# Mutating a helical minibinder against an arrestin-like domain

The target was an arrestin-like N-terminal domain-containing protein from Caenorhabditis, and the sequence used may represent just one domain of it.

Target sequence: MVKPDVYIFFNKSHYYPGETVKGYVLVEFEKDTRAKSLKIGWGGLLSRRCGRGEVKTSINELPLKETAVWEAENNWNKIPAGEYEYPFRFKLASTAPPTFWTRPCDIQYQVIVKLEKPLWIFNTTHKKEFKVLKGLRLSVETDESETESERCPNAPPRYDEIDGCSVREPLPPNYEP

The starting design was a minibinder of 65 residues: NSRRERLLRWIRFFREELEMVEELIEDIRSKGDPDEDDEREIRMLRRMYRIFMRMYRMLVRMLRQ

Folding the sequences together gives this model.
């Protein structure tokens, strides 16, 4: 079976908390393809390192959500070869923390596209990260050299001026049972 | 018994996958004159059927224990 080409495009290079993230997904099928559903998910992930382990948890303000763009009524739809565009939009919580790299926490945001096939083994997942920046409040009383690392290094996620140059690959989803 | 419930869930999963394999093979054959790509796909599907059937039978045996 031929794997389709899936591309994720955002309307902006970065976003702020409270903003609506918009974009579209382009799916290219080289051949007529049988598929059960196309789902678009989005959310934030907090990763923490504890000893040798890494724990990843959905951010409460922006939990990972999936929405079906379409689902087959029965076993599958037969989709003609071609290109298909699917717009998406979702609103970031006004309390969403910015994209962020610090010890022990990383915060990343992503859009996930899942194409479900008649047989589970052929399901595909495609992901693209997007950036959420710190708010535009002017820091008249706050120096740019002043970091907040010593205030709460281990309790809540830190908001940092350092934009996430994320090398982290797709994060585990929420807990399964 | 949560072990039993998990086993039944997996058994249902593989039974449904087996049924889907049969439907895919029938759909490909319904075209009439299958080409080489169709025949290759049918061979792959038959191999997958055997694997899924083995998993299904193993799970059924585990449920009986």
């Amino acid at each position: 079976m031929v794997k389709p080409d899936v591309y994720i495009f955002f309307n902006k290079s970065h976003y702020y908390p409270g903003e609506t993230v918009k974009g579209y997904v382009l799916v290219e099928f080289e051949k007529d393809t049988r598929a059960k559903s196309l789902k678009i998910g989005w959310g934030g992930l907090l990763s923490r390192r504890c000893g040798r382990g890494e724990v990843k948890t959905s951010i409460n303000e922006l939990p990972l959500k999936e929405t079906a763009v379409w689902e087959a009524e029965n076993n599958w739809n037969k989709i003609p070869a071609g290109e298909y565009e699917y717009p998406f939009r979702f609103k970031l919580a006004s309390t969403a923390p910015p994209t962020f790299w610090t010890r022990p926490c990383d915060i990343q945001y992503q859009v996930i596209v899942k194409l479900e096939k008649p047989l589970w083994i052929f399901n595909t997942t495609h992901k693209k990260e997007f950036k959420v920046l710190k708010g535009l409040r002017l820091s008249v009383e706050t120096d740019e050299s002043e970091t907040e690392s010593e205030r709460c290094p281990n309790a809540p996620p830190r908001y940092d001026e350092i934009d996430g140059c994320s090398v982290r690959e797709p994060l585990p989803p929420n807990y399964e049972p | 018994n949560s072990r039993r419930e998990r086993l039944l869930r997996w058994i249902r999963f593989f039974r449904e996958e087996l049924e889907m394999v049969e439907e895919l093979i029938e759909d490909i054959r319904s075209k009439g004159d299958p080409d080489e790509d169709d025949e290759r796909e049918i061979r792959m599907l038959r191999r997958m059927y055997r694997i899924f059937m083995r998993m299904y039978r193993m799970l059924v045996r585990m449920l009986r224990q």

The site centered on target loop residues Pro118 and Leu119 and the helical turn of Trp120, Ile121 and Phe122. Nearby lay Asn75, Trp76, Met1 and the basic residues Lys31, Arg34 and Lys78. The binder faced this surface with its first two helices.

All structures and binding effects described here were computed, and none was measured experimentally. Each variant was built from, and compared with, the best design so far, called the parent. Mutations always refer to the binder.

## Variant 1: Glu17→Gln/Met48→Ala

Once Glu17→Gln/Met48→Ala was adopted, the binder was predicted to bind more tightly. On helix 1, Gln17 kept the glutamate's hydrogen bond to the backbone of target Trp120, without the charge. On helix 2, Met48 had packed against target Leu119 and Phe122, whereas alanine only grazed Leu119 and Ile121. The smaller residue may have let the helix settle closer, since binder Phe52 now reached Leu119 and Ile121, and Met44 reached target Met1. Both mutations were carried forward, their separate contributions unknown.

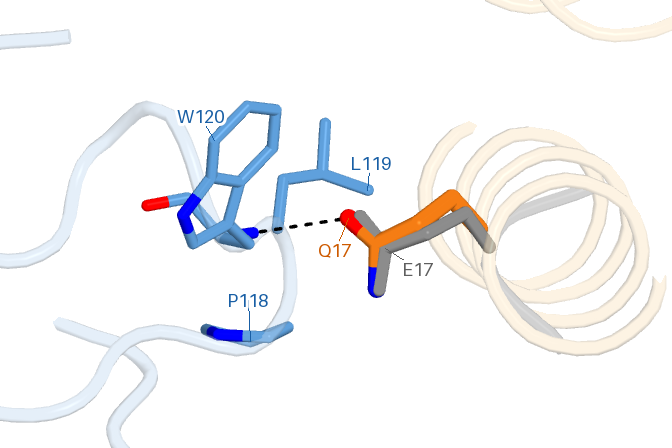
Glu17→Gln beside target Pro118, Leu119 and Trp120, with the old side chain gray, the new one orange and target residues blue. Each close-up shows one of several predicted models, with close polar atoms joined by dashes; the discussion ignores those that don't recur across predictions.

## Variant 2: Met20→Phe/Asp37→Phe

Modelling Met20→Phe/Asp37→Phe suggested much poorer binding, and no reliable complex emerged. Met20, on helix 1, had fitted against target Asn75, Trp76, Pro118 and Leu119, where a rigid ring might not replace a flexible chain. Asp37, on helix 2, had lain near target Lys31, a poor partner to confront with a hydrophobic residue. Either change could have been responsible, and the parent was retained.

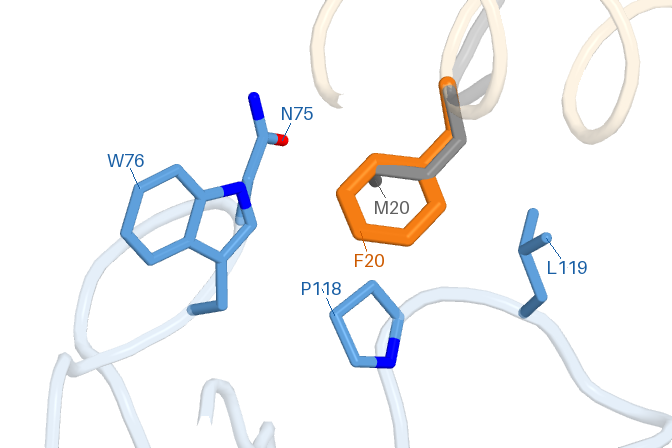
Met20→Phe laid onto the parent's pose, with target Asn75, Trp76, Pro118 and Leu119.

## Variant 3: Leu45→Trp/Ala48→Val

Predicted binding with Leu45→Trp/Ala48→Val worsened sharply. Both helix 2 positions had lightly touched target Leu119, and enlarging them together may have crowded it. The variant had no dependable pose in which to check this and was discarded.

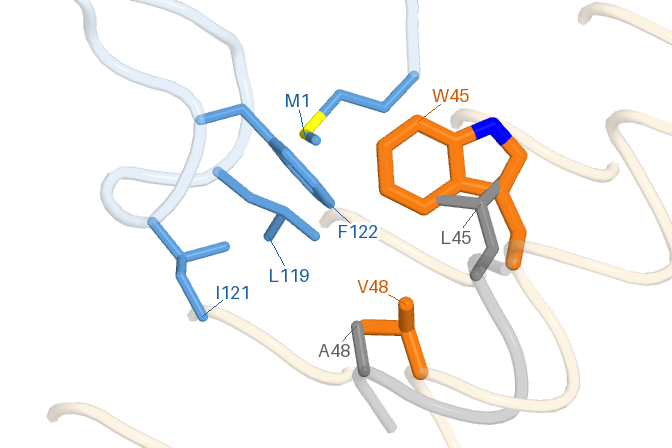
Leu45→Trp/Ala48→Val near target Met1, Leu119, Ile121 and Phe122.

## Variant 4: Glu23→Leu

Versus the parent, Glu23→Leu was predicted to bind better. This helix 1 position gave up a hydrogen bond to target Asn75 and packed against Trp76 instead. An exposed hydrogen bond competes with water, so covering part of an indole ring was plausibly worth more. Leu23 was kept.

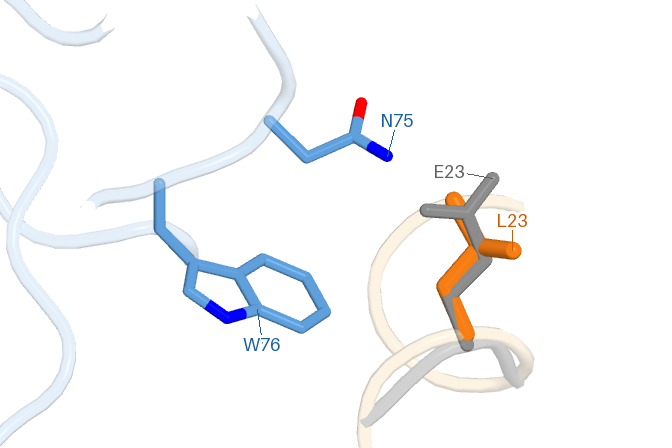
Glu23→Leu beside target Asn75 and Trp76.

## Variant 5: Leu23→Lys/Leu24→Tyr

With Leu23→Lys/Leu24→Tyr in place, the binder was expected to bind about as before. Lys23 lay against target Trp76 while hydrogen-bonding to Asn75. Its neighbor Tyr24 kept the leucine's contacts with target Trp76 and Pro118, lost Leu119, and added Met1 and Arg34. Gains and losses may have cancelled, and neither mutation was adopted.

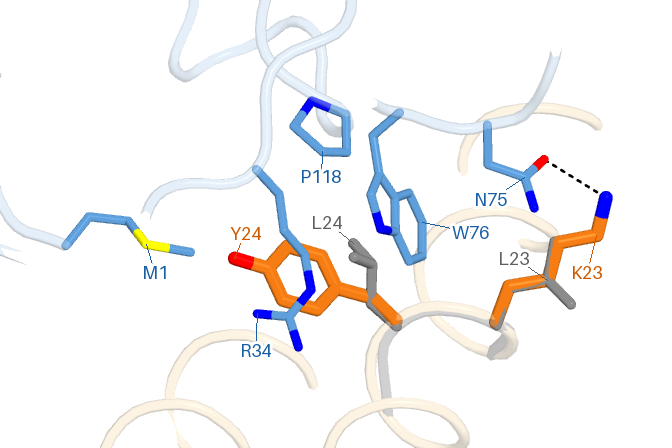
Leu23→Lys/Leu24→Tyr with target Met1, Arg34, Asn75, Trp76 and Pro118, the parent laid onto the new pose.

## Variant 6: Phe13→Tyr/Gln17→Met

The calculation for Phe13→Tyr/Gln17→Met pointed to much poorer binding. Tyr13, on helix 1, still packed against target Trp120 and even added a hydrogen bond to it. Met17 preserved the glutamine's packing on target Leu119 and Trp120 but could not make its bond to the backbone. Leaving that backbone group without its partner may have contributed, and the pair was rejected.

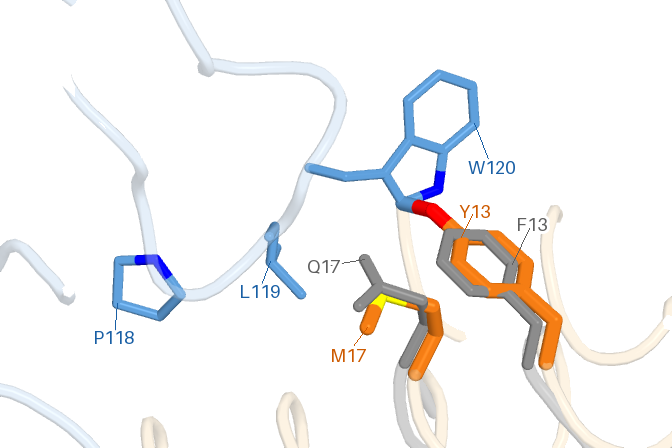
Phe13→Tyr/Gln17→Met near target Pro118, Leu119 and Trp120.

## Variant 7: Gln17→Met/Phe52→Trp

Computed binding with Gln17→Met/Phe52→Trp worsened. Met17 again lacked the hydrogen bond to target Trp120, while Trp52 touched the same target residues as the phenylalanine, Leu119 and Ile121. The shared loss implicated Met17, although it was never tested alone. The parent stayed.

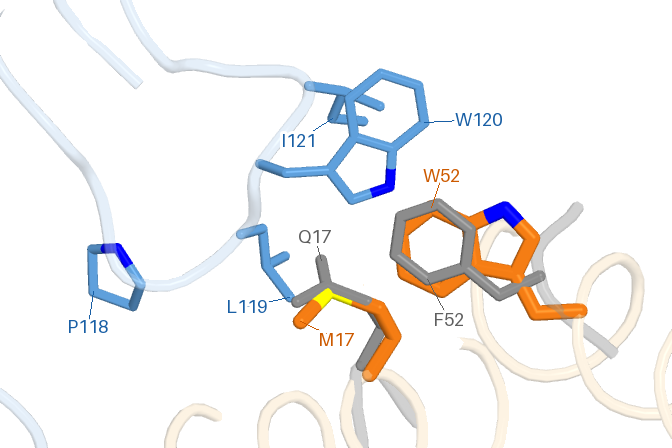
Gln17→Met/Phe52→Trp with target Pro118, Leu119, Trp120 and Ile121.

## Variant 8: Leu45→Arg

Compared with the parent, Leu45→Arg was predicted to bind far worse. Leucine had only brushed target Leu119, and arginine brushed Leu119 and Phe122, but the salt bridge from binder Glu41 to target Arg34 disappeared. One helical turn from Glu41, the arginine may have competed for its carboxylate, besides placing a charge next to hydrophobic residues. It was not kept.

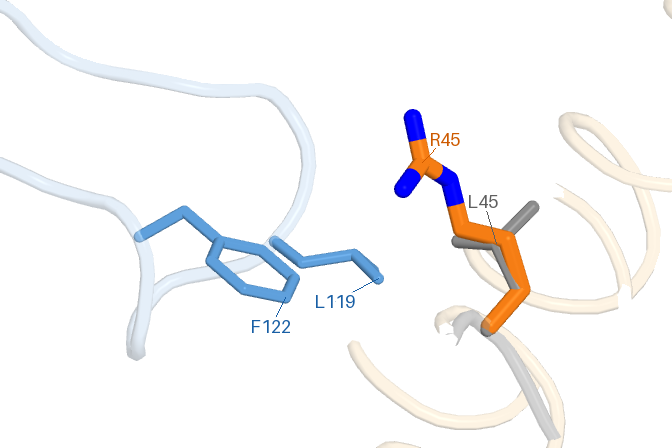
Leu45→Arg near target Leu119 and Phe122, the parent laid onto the new pose.

## Variant 9: Leu24→Lys/Phe52→Met

After Leu24→Lys/Phe52→Met, the binder was expected to bind far more loosely, and its placement became uncertain. Leu24 had covered target Trp76, Pro118 and Leu119, and lysine would bring a positive charge there, close to target Arg34. Methionine also removed the ring that had rested on target Leu119 and Ile121. Both changes were dropped.

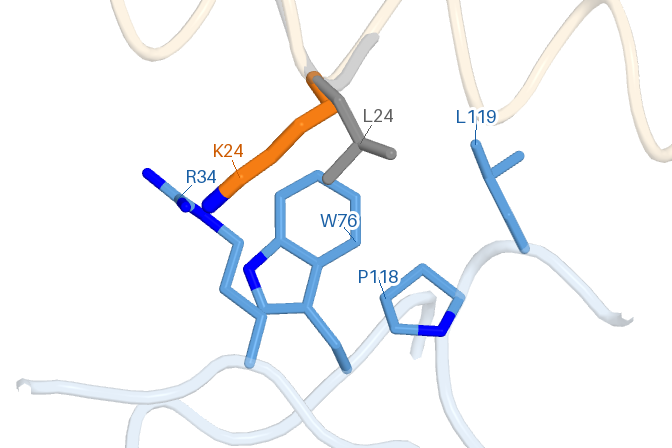
Leu24→Lys laid onto the parent's pose, with target Arg34, Trp76, Pro118 and Leu119.

## Variant 10: Leu23→Ala/Asp37→Phe/Leu45→Arg

Modelling Leu23→Ala/Asp37→Phe/Leu45→Arg indicated much poorer binding, with no trustworthy pose. Ala23 shortened the side chain lying on target Trp76, and Phe37 could not form the parent's salt bridge to target Lys31. Because Arg45 had been damaging alone, this rejected variant revealed little about the other two mutations.

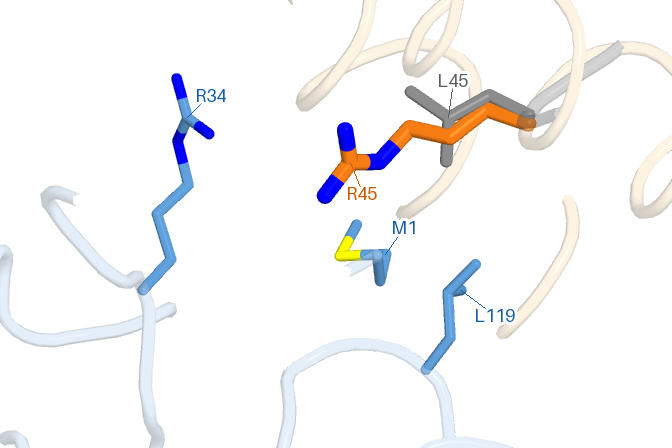
Leu45→Arg laid onto the parent's pose, with target Met1, Arg34 and Leu119.

## Variant 11: Phe13→Tyr/Leu23→Tyr/Leu24→Val

Predicted binding with Phe13→Tyr/Leu23→Tyr/Leu24→Val fell steeply. The original residues had packed against both target tryptophans, Phe13 on Trp120 and the leucines on Trp76. Without a credible model of the complex, the loss could not be assigned to any one change, and the parent was retained.

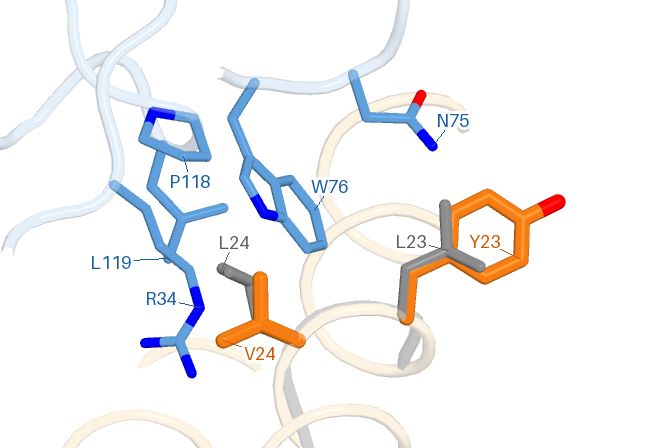
Leu23→Tyr/Leu24→Val laid onto the parent's pose, with target Arg34, Asn75, Trp76, Pro118 and Leu119.

## Variant 12: Arg12→Glu

Against the parent, Arg12→Glu was predicted to bind about equally well. Neither residue at this helix 1 position made lasting contact with the target, which probably explained why reversing the charge mattered so little. Arg12 remained.

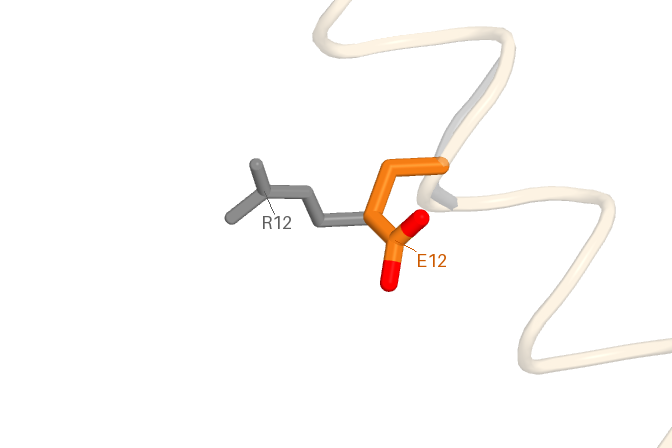
Arg12→Glu, with the parent laid onto the new pose and no target residue close enough to draw.

## Variant 13: Phe13→Tyr/Leu23→Phe

Once Phe13→Tyr/Leu23→Phe was introduced, the modelled binder bound far more loosely and had no well-defined position. Tyr13 had now appeared in three strongly unfavorable variants, hinting that a hydroxyl was unwelcome beside target Trp120. It was never isolated, however, and a ring at position 23 may also have fitted poorly against target Trp76. Neither was kept.

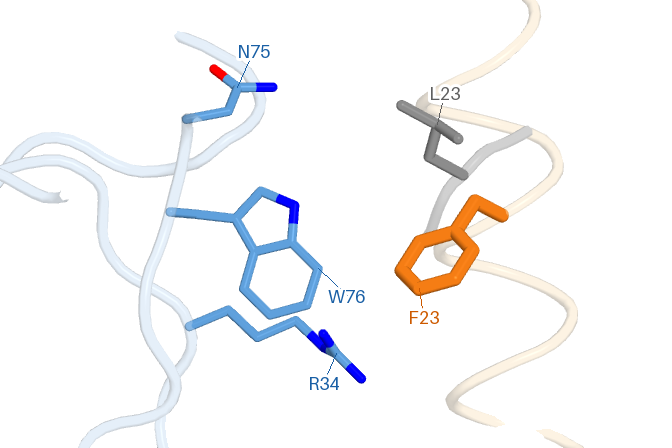
Leu23→Phe near target Arg34, Asn75 and Trp76.

## Variant 14: Val21→Ala/Leu24→Val

The prediction for Val21→Ala/Leu24→Val suggested better binding. Ala21, on helix 1, still packed against target Leu119. Val24 let go of Leu119, held Trp76 and Pro118, and gained target Arg34, while binder Leu45 now packed properly on Leu119. Trimming both side chains may have let that leucine nestle between the helices. The pair was carried forward, showing that Val24 could be accommodated despite variant 11.

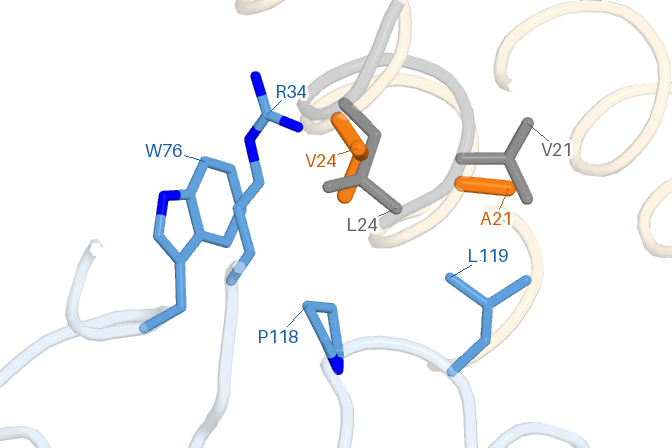
Val21→Ala/Leu24→Val with target Arg34, Trp76, Pro118 and Leu119.

## Variant 15: Leu18→Met/Val24→Tyr/Ile28→Val

Computed binding with Leu18→Met/Val24→Tyr/Ile28→Val improved. Of these helix 1 positions, 18 had no steady target contact and 28 only skimmed target Arg34, both before and after. Tyr24 met the same target residues as valine, Arg34, Trp76 and Pro118, though its ring could offer them a broader surface. Binder Leu23 and Phe52 lost their respective contacts with target Trp76 and Trp120, so the contacts did not clearly explain the gain. All three mutations were kept.

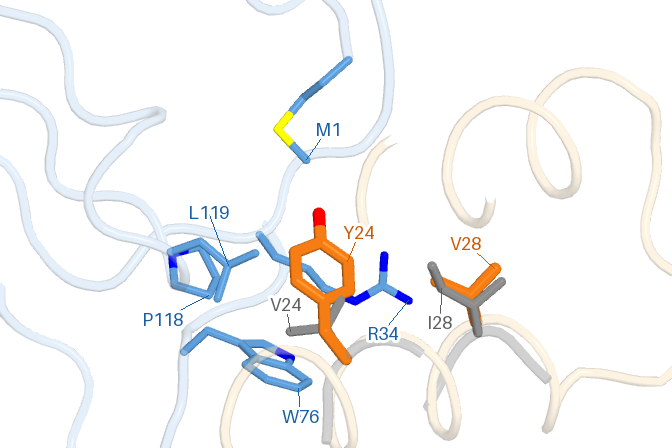
Val24→Tyr/Ile28→Val near target Met1, Arg34, Trp76, Pro118 and Leu119.

## Variant 16: Gln17→Arg

Relative to the parent, Gln17→Arg was predicted to bind far worse and yielded no convincing pose. Glutamine had both packed on target Trp120 and hydrogen-bonded to its backbone. The longer, positively charged arginine probably could not reproduce that geometry, and Gln17 stayed.

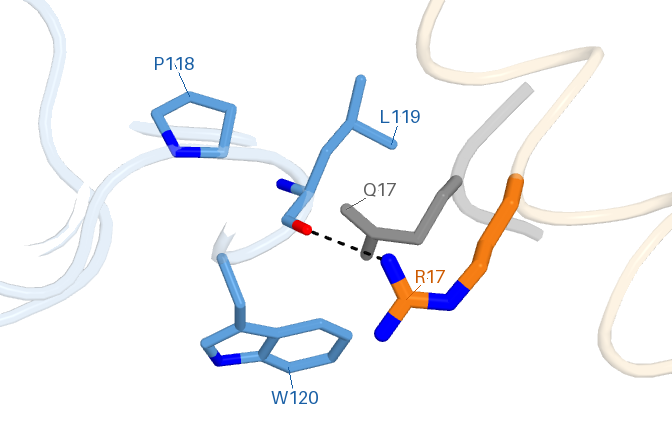
Gln17→Arg beside target Pro118, Leu119 and Trp120.

## Variant 17: Tyr24→Arg

With Tyr24→Arg, the binder was expected to bind much more loosely and could not be placed reliably. The mutation exchanged a ring lying against target Arg34, Trp76 and Pro118 for a positive charge. Repulsion from Arg34 was a plausible cause, consistent with the result for Lys24 in variant 9. Tyr24 was retained.

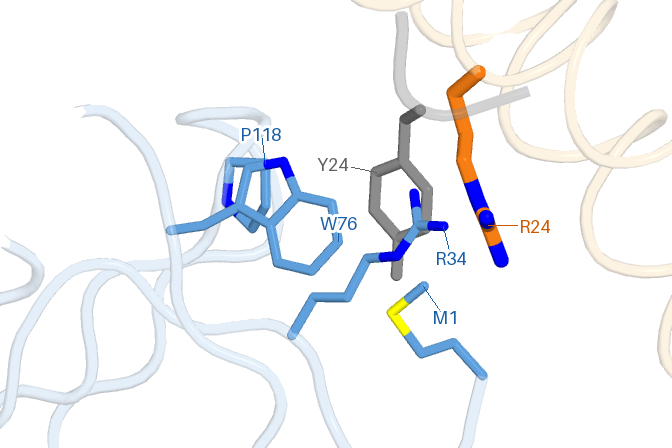
Tyr24→Arg laid onto the parent's pose, with target Met1, Arg34, Trp76 and Pro118.

## Variant 18: Gln17→Asp/Ala21→Gly/Met44→Ile

Modelling Gln17→Asp/Ala21→Gly/Met44→Ile suggested much poorer binding. Asp17 kept the hydrogen bond to target Trp120, so that bond alone was not sufficient. Gly21, a poor helix former, hardly touched target Leu119, and Ile44 on helix 2 held target Phe122 but lost Met1. The binder shifted, making some new contacts but separating its Met20 from target Leu119, Ala48 from Phe122, and Glu41 from Arg34. The variant was discarded.

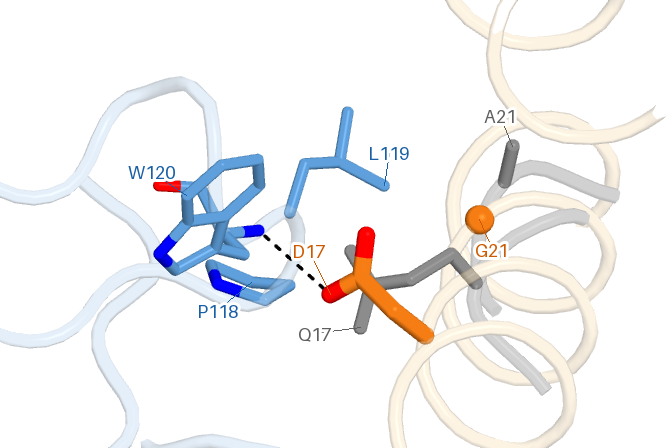
Gln17→Asp/Ala21→Gly near target Pro118, Leu119 and Trp120.

## The final design

Variant 15 was the best overall, with a confidently modelled interface and far better predicted binding than the starting design. It carried Glu17→Gln/Leu18→Met/Val21→Ala/Glu23→Leu/Leu24→Tyr/Ile28→Val/Met48→Ala.

Final sequence: NSRRERLLRWIRFFREQMEMAELYIEDVRSKGDPDEDDEREIRMLRRAYRIFMRMYRMLVRMLRQ

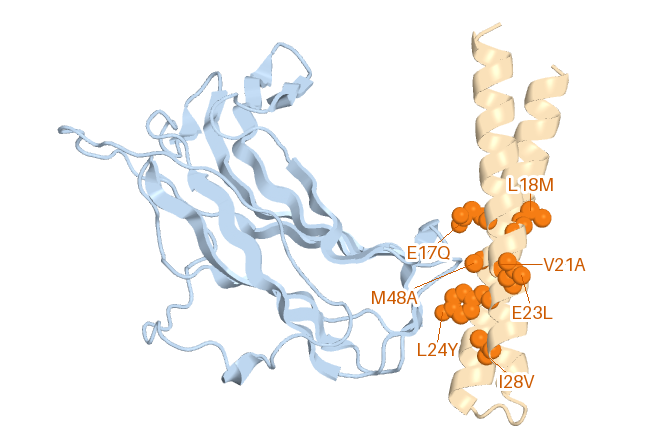
The final complex, with the target pale blue, the binder pale orange and side chains that differ from the start shown as orange spheres.

## What the target wanted from a binder

The predictions favored a close, mostly hydrophobic fit around target Leu119, made by binder Met20, Ala21, Leu45 and Phe52. Binder Phe13 and Phe14 packed on target Trp120, and Met44 and Ala48 on Phe122. Small side chains at 21 and 48 accompanied gains, though always alongside another mutation.

At binder position 17, the models preferred glutamine, a neutral residue able to hydrogen-bond to the Trp120 backbone. Position 24 suited uncharged side chains against target Trp76 and Pro118, with tyrosine in the best design. Leucine outperformed glutamate at 23, although its Trp76 contact did not persist. Acidic residues complemented the target's basic edge, with binder Asp27 pairing with Arg34 and Lys78, Asp37 with Lys31, and Glu41 with Arg34.

The predictions argued most clearly against arginine at binder positions 17, 24 and 45, each tested alone. Tyr13, Met17, Phe37, Gly21 and aromatic residues at 20, 23 or 45 appeared only in unfavorable combinations, which gave weaker grounds for avoiding them.